The starting design is an 84-residue helical minibinder set against a STAS domain-containing protein from Alphaproteobacteria. All structures and binding outcomes here are predicted, not measured.

Target sequence: MDYRIDNNGGKATVVFTGDITFSENVSFRQLLKDISDQSVEVCNFDLSSVDMVDSAGLGMFLIAREQSETAGWKLTVSGAQGHVASMLKLTKLSDLLDA

Starting binder sequence: MTVTELLEHLLTFANDMIGITEWYQRQGDSKEVREIKKGLLKTRKKIEKNLAAGKEDAKAERKAEKAPNSVVYLMHRLAEIFLA

This is the structural model for those sequences.
């Protein structure tokens, strides 16, 4: 999994590419640190180029939501399609979806 | 999504997470990993029982609707370990 962070005045978008799975846990930890270092107000996870998320990936999104609540920034998700959208709904992450 | 489809997804999640806990156990003993695995095994057994019991039972349907809570809780607990 690769990511790119575009931050525009505290409104950030993280564009993910590839699968978000257990093997990506090191990259995801770095992502959360990068977001924290930028002191965002809102961060959108753009999942439009993500084909697959496993149970570990869903767990990582649960941690991201918890950290957003603790730090006081807002997490949103956009672009989730098919399997990925269904998995987010199953894991109580549906509040984050704008679809 | 049908109740059967929901339970099959939750079973897949439980099995995936059990595999992760077994990977961690090969690295060394951890009380936290043992407790998460124990919860996952119990949850998997409940999911398997509900799948076997027949799909048109209203009681099984209500139990299946609550099954995501246990899976999501354990999913969150396990992610706390591997993102620490």
């Amino acid at each position: 999994m690769d990511y790119r962070i575009d931050n525009n005045g505290g409104k950030a978008t993280v564009v993910f590419t590839g699968d978000i799975t257990f093997s990506e846990n090191v990259s995801f930890r770095q992502l959360l640190k990068d977001i924290s270092d930028q002191s965002v107000e809102v961060c959108n996870f753009d999942l439009s180029s993500v084909d697959m998320v496993d149970s570990a990936g869903l767990g990582m999104f649960l941690i991201a939501r918890e950290q957003s609540e603790t730090a006081g920034w807002k997490l949103t998700v956009s672009g989730a399609q098919g399997h990925v959208a269904s998995m987010l709904k199953l894991t109580k992450l549906s509040d984050l979806l704008d679809a | 999504m049908t109740v059967t489809e929901l339970l099959e997804h939750l079973l897949t999640f439980a099995n995936d997470m059990i595999g992760i806990t077994e990977w961690y156990q090969r690295q060394g003993d951890s009380k936290e990993v043992r407790e998460i695995k124990k919860g996952l095994l119990k949850t998997r057994k409940k999911i398997e029982k509900n799948l076997a019991a027949g799909k048109e039972d209203a009681k099984a349907e209500r139990k299946a609707e609550k099954a995501p809570n246990s899976v999501v809780y354990l999913m969150h607990r396990l992610a706390e370990i591997f993102l620490a």

The binder lies on the target with its first and third helices. On helix 1, His9 and Phe13 cover the target's Met87 and Leu90, while Ile20, Trp23 and Tyr24 gather around Phe22 in a target loop. Helix 3 lays Val72, Met75, His76 and Ala79 along the target helix that includes Ser55 to Glu66. At its end, the binder's Phe82 and Leu83 reach the target's Asn25 and Met60, and the backbone hydrogen-bonds to target Arg29.

## Candidate 1

Serine in place of Ala79 is expected to give a weaker binder than the starting design. This helix 3 position still meets the target's Gly59 and Ile63 and gains a hydrogen bond to the Gly59 backbone, while binder Glu80 loses contact with Ile63. The new bond may not repay the cost of burying a hydroxyl against a nonpolar surface. The starting design remains the current lead.

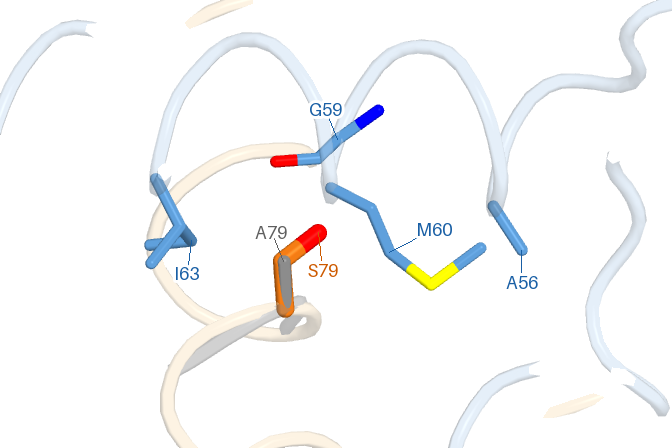
Serine (orange) in place of Ala79 (gray), with the target's Ala56, Gly59, Met60 and Ile63 in blue. Here and below, any dashes link polar atoms that lie close in one sampled model; some don't hold up in repeat predictions, and the text doesn't count them.

## Candidate 2

With tyrosine in place of Val72, a weaker binder is expected. Valine on helix 3 bridges the target's Leu62 and Thr91. Tyrosine keeps Thr91, touches target Leu90 and hydrogen-bonds to its backbone, but gives up Leu62. The long ring probably cannot sit where the compact valine does.

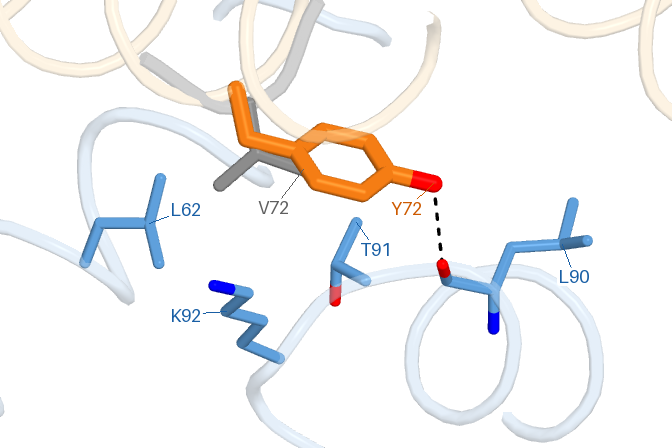
Tyrosine in place of Val72, beside the target's Leu62, Leu90, Thr91 and Lys92.

## Candidate 3

The candidate with isoleucine in place of Phe82 is expected to be a stronger binder. Isoleucine retains the target's Phe22, Asn25 and Ala56, along with the backbone hydrogen bond to Arg29. It no longer reaches target Met60, and binder Phe13 leaves target Leu90. These losses do not explain the gain, though a smaller aliphatic group may fit more easily. This becomes the current lead.

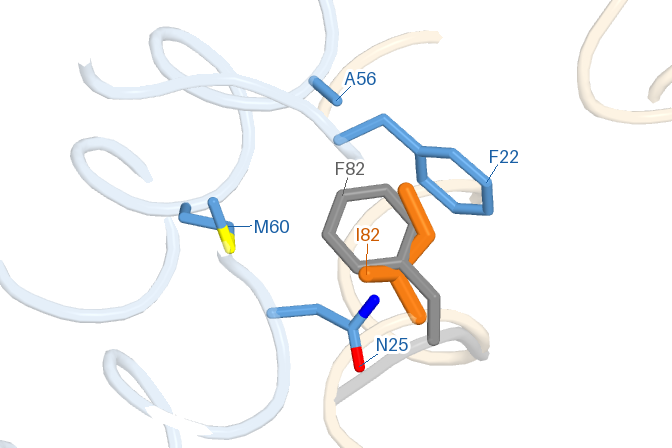
Isoleucine in place of Phe82, among the target's Phe22, Asn25, Ala56 and Met60.

## Candidate 4

Serine in place of Met17 yields what is expected to be a much weaker binder than the current lead. On helix 1, methionine rests against the target's Ser55, whereas serine hydrogen-bonds to it. Despite some contacts gained along that helix, binder Met75 loses the target's Gly59, Leu62 and Thr91. Methionine's bulk may help seat the neighbouring helix 3.

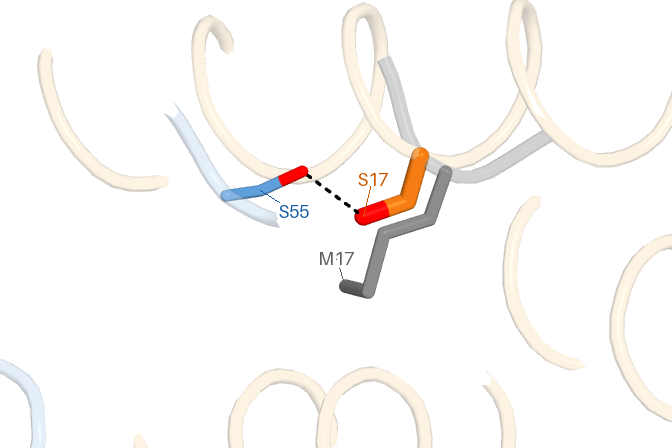
Serine in place of Met17, next to the target's Ser55.

## Candidate 5

Phenylalanine in place of Leu83 is expected to make a far weaker binder. Leucine nestles among the target's Asn25, Phe28, Arg29, Met60 and Ile63. The ring keeps all but Ile63, and binder Ile82 also loses target Ala56. Both side chains are hydrophobic, so the likely problem is the shape of a flat, rigid ring.

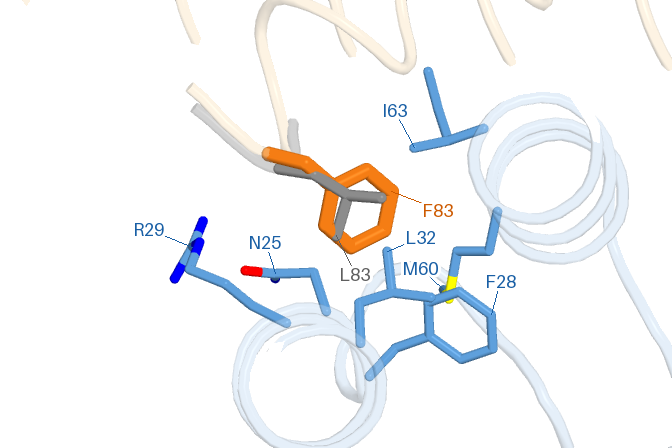
Phenylalanine in place of Leu83, with the target's Asn25, Phe28, Arg29, Leu32, Met60 and Ile63.

## Candidate 6

This candidate has phenylalanine in place of His9, asparagine in place of Met17 and methionine in place of His76, and is expected to be a much weaker binder. Position 9 trades target Met87 for Ser86, position 17 swaps packing against target Ser55 for a hydrogen bond, and position 76 loses its hydrogen bond to target Glu66. Binder Val72 and Met75 both leave target Leu62. The polar residue at 17 recalls candidate 4, but no single replacement can be blamed.

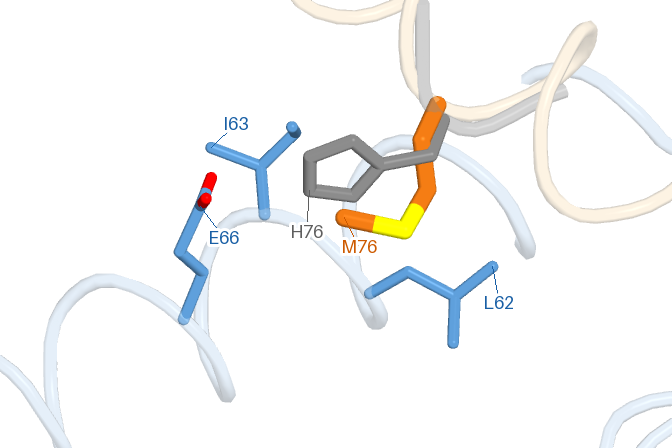
Methionine in place of His76, facing the target's Leu62, Ile63 and Glu66.

## Candidate 7

With isoleucine in place of Pro68, the design is expected to be a stronger binder. Proline only grazes the target's Leu90 and Lys92, while isoleucine sits against both. Binder Glu65 gains a salt bridge to that lysine, and binder Leu10 and Phe13 meet Leu90 as Met1 leaves it. Added nonpolar surface probably helps, and removing a proline may steady helix 3. The current lead now carries Ile68 and Ile82.

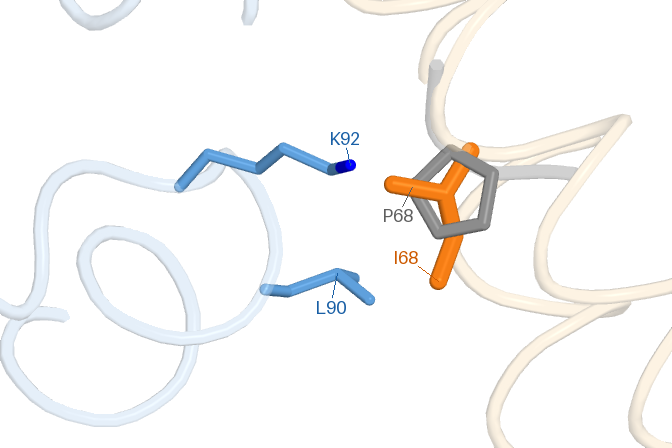
Isoleucine in place of Pro68, beside the target's Leu90 and Lys92.

## Candidate 8

Threonine in place of Ala79 is expected to produce a weaker binder. It adds target Met60 to alanine's contacts with Gly59 and Ile63, but binder Leu83 stops leaning on target Arg29. As with serine, a hydroxyl seems poorly suited to this nonpolar patch.

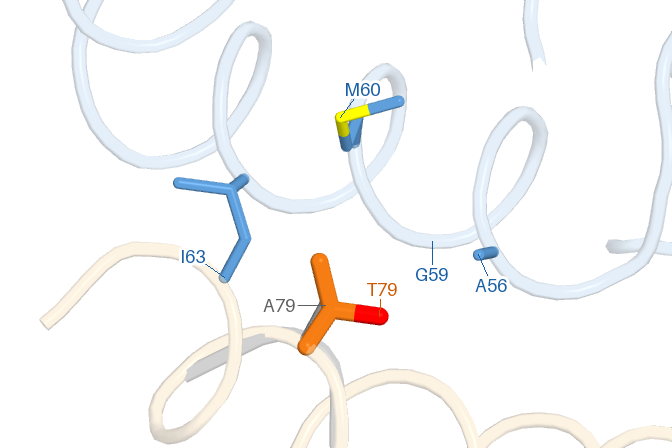
Threonine in place of Ala79, with the target's Ala56, Gly59, Met60 and Ile63.

## Candidate 9

For glutamate in place of Ile82, the expectation is a far weaker binder. Contact with target Phe22 and the backbone bond to Arg29 survive, but target Asn25 is lost, as is binder Leu83's packing against Arg29. Partly burying a charge beside an aromatic ring is probably costly.

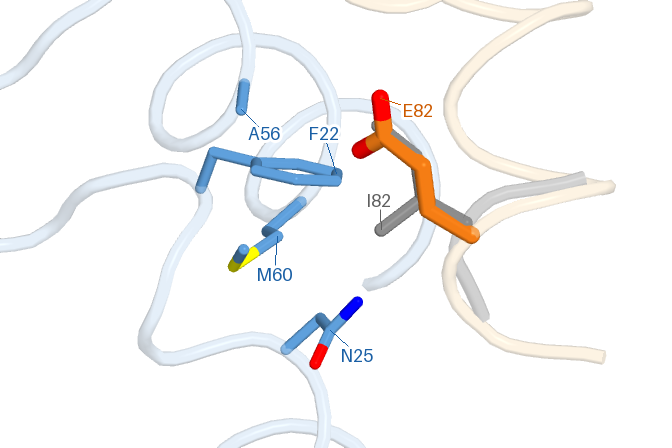
Glutamate in place of Ile82, among the target's Phe22, Asn25, Ala56 and Met60.

## Candidate 10

Tryptophan in place of Leu6, tyrosine in place of Trp23 and tryptophan in place of Ile82 are together expected to give a much weaker binder. Position 6 still touches target Leu90, but binder positions 23 and 24 both lose target Phe22. Trp82 contacts the target's Phe22 and Ala56, and its backbone bond moves from Arg29 to Asn25. Crowding around Phe22 is plausible, though the replacements are not tested separately.

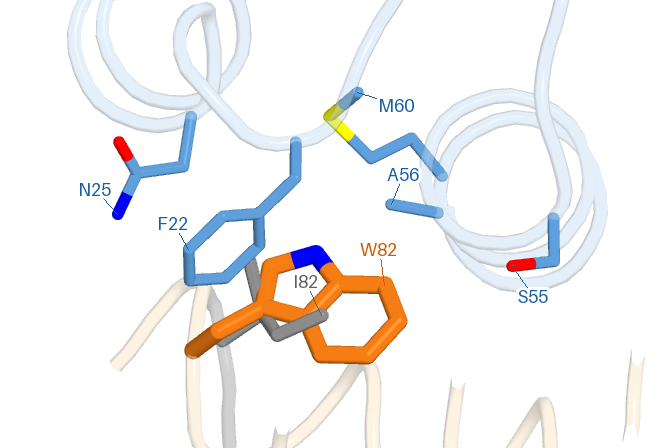
Tryptophan in place of Ile82, with the target's Phe22, Asn25, Ser55, Ala56 and Met60.

## Candidate 11

With lysine in place of Leu6, glutamate in place of Asp16 and lysine in place of Glu48, a stronger binder is expected. On helix 1, the longer Glu16 keeps aspartate's hydrogen bond to target Ser55, adds one to its backbone and lies against it, though it stays near the like-charged target Asp54. Lys6 keeps target Leu90, which binder Leu10 loses, and Lys48 on helix 2 makes no lasting contact. Glu16 offers the most visible explanation, but the credit belongs to the set. All three replacements join the current lead.

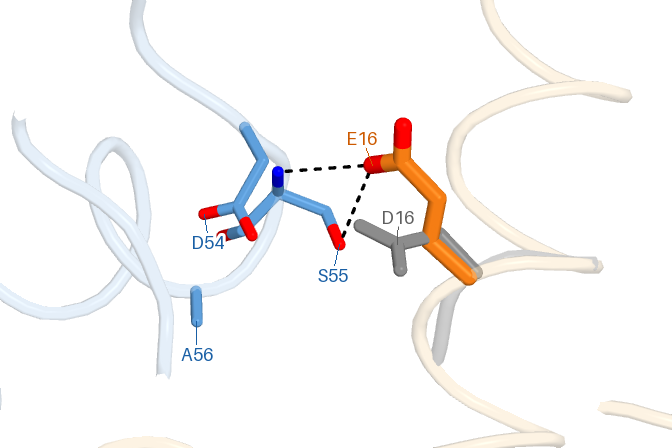
Glutamate in place of Asp16, near the target's Asp54, Ser55 and Ala56.

## Candidate 12

Leucine in place of Ile82 is expected to make an about equally strong binder. It meets the same target residues, Phe22, Asn25 and Ala56, and keeps the backbone bond to Arg29. Aliphatic character and size appear to matter more than where the side chain branches. The current lead keeps isoleucine.

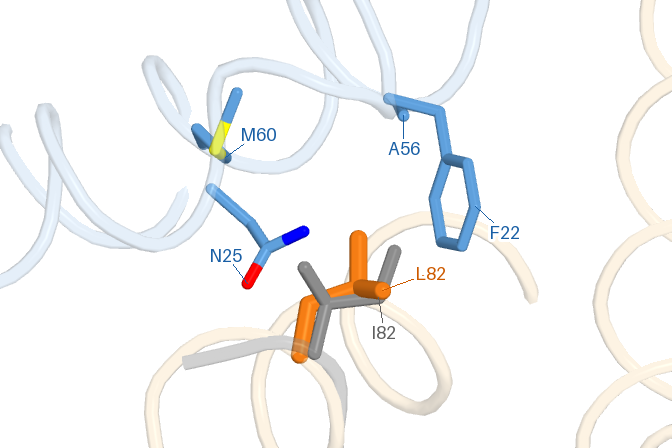
Leucine in place of Ile82, among the target's Phe22, Asn25, Ala56 and Met60.

## Candidate 13

Asparagine in place of Glu16, tyrosine in place of Met17 and methionine in place of Ala79 leave expected binding about unchanged. Asn16 retains only a hydrogen bond to target Ser55, while Tyr17 bonds to that residue's backbone and covers it and Ala56. Met79 extends alanine's contacts to the target's Phe22 and Ala56, so a larger nonpolar group can fit, at least in this combination. Gains and losses may cancel, and none of these replacements is kept.

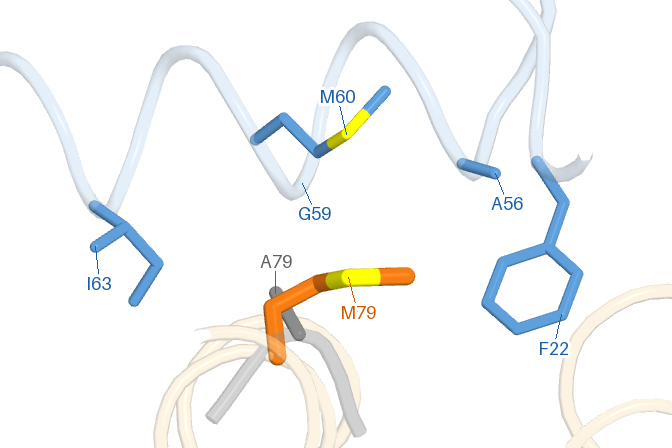
Methionine in place of Ala79, with the target's Phe22, Ala56, Gly59, Met60 and Ile63.

## Candidate 14

The candidate with phenylalanine in place of both Trp23 and His76, plus glutamine in place of Ala84, is expected to be a comparable binder. Phe23 still meets target Phe22, and Gln84 keeps the bond to target Arg29, which runs through the backbone. Phe76 gives up the hydrogen bond to target Glu66 but lies across Leu62, Ile63 and Glu66, perhaps compensating. The current lead stands.

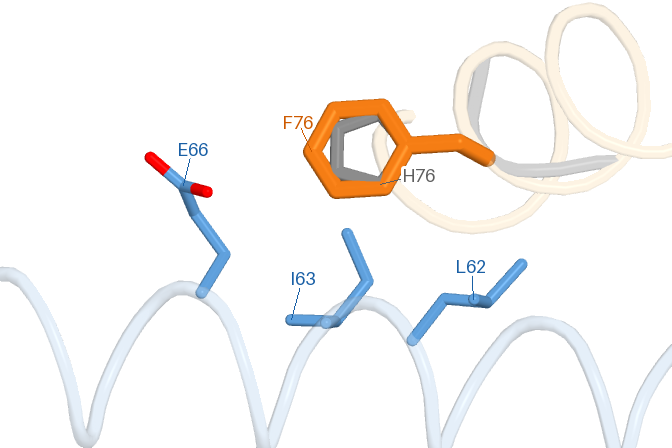
Phenylalanine in place of His76, facing the target's Leu62, Ile63 and Glu66.

## Candidate 15

With leucine in place of Phe13, the binder is expected to be neither clearly stronger nor weaker. Leucine holds the target's Ser55 and Leu58 but falls short of Met87, Leu90 and Thr91. Binder Leu10 picks up Leu90, which may offset the loss. Phe13 stays.

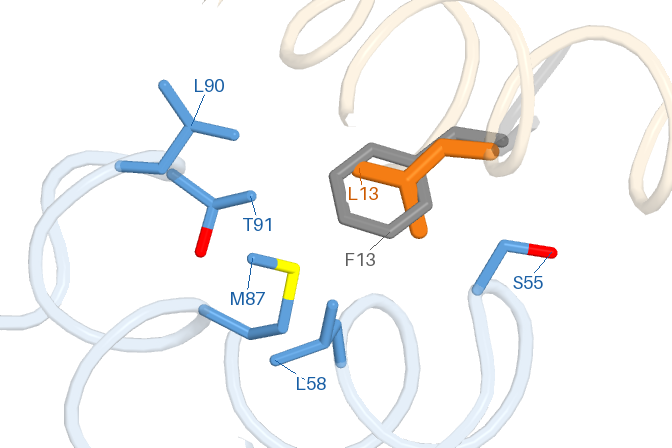
Leucine in place of Phe13, with the target's Ser55, Leu58, Met87, Leu90 and Thr91.

## Candidate 16

Isoleucine in place of Ala67 makes little difference to expected binding. Neither side chain at this helix 3 position has a persistent target contact, and the replacement is not carried forward.

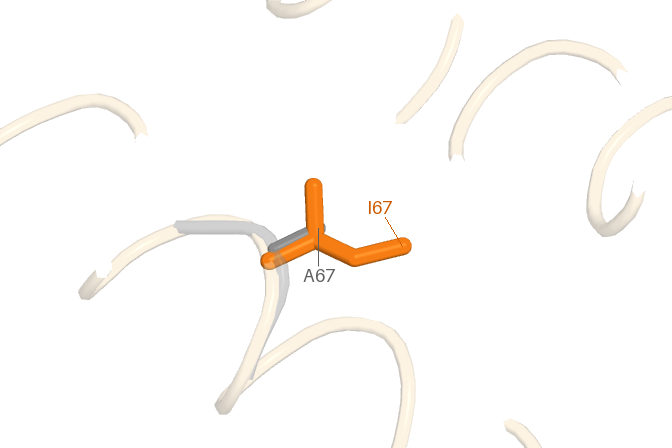
Isoleucine in place of Ala67, with no target residue near enough to be drawn.

## The resulting design

The best design overall is candidate 11, which differs from the start by Lys6, Glu16, Lys48, Ile68 and Ile82. It is expected to be a far stronger binder than the starting design, and its interface is predicted with confidence.

Final binder sequence: MTVTEKLEHLLTFANEMIGITEWYQRQGDSKEVREIKKGLLKTRKKIKKNLAAGKEDAKAERKAEKAINSVVYLMHRLAEIILA

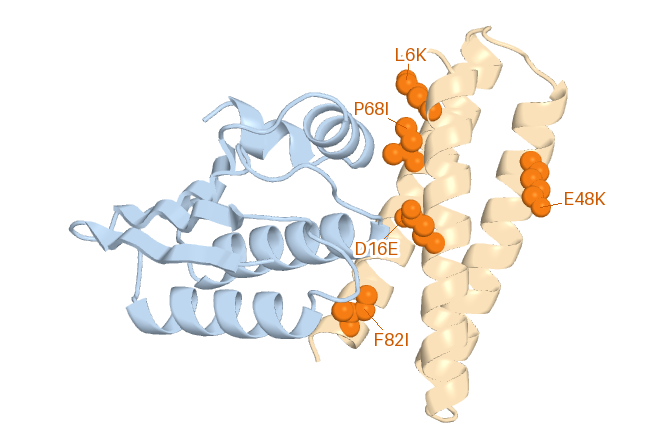
The whole final complex, with the target pale blue, the binder pale orange and side chains that differ from the start as orange spheres.

The predictions favor a largely nonpolar helix 3 with closely matched shapes: isoleucine at binder position 68, compact valine at 72, isoleucine or leucine at 82 and leucine at 83. Met75 spans the middle of the site, nonpolar Ala79 faces the target's Gly59 and Ile63, and the terminal backbone holds target Arg29. On helix 1, they favor a bulky residue at 17 and, as part of a combined replacement, glutamate at 16 reaching target Ser55, with hydrophobic side chains kept around target Phe22. Binder position 13 tolerates leucine, and 23 and 76 accept phenylalanine in combination.

The predictions disfavor aromatic rings at 72, 82 and 83, a negative charge at 82, and small polar side chains at 17 and 79, even where these add a hydrogen bond.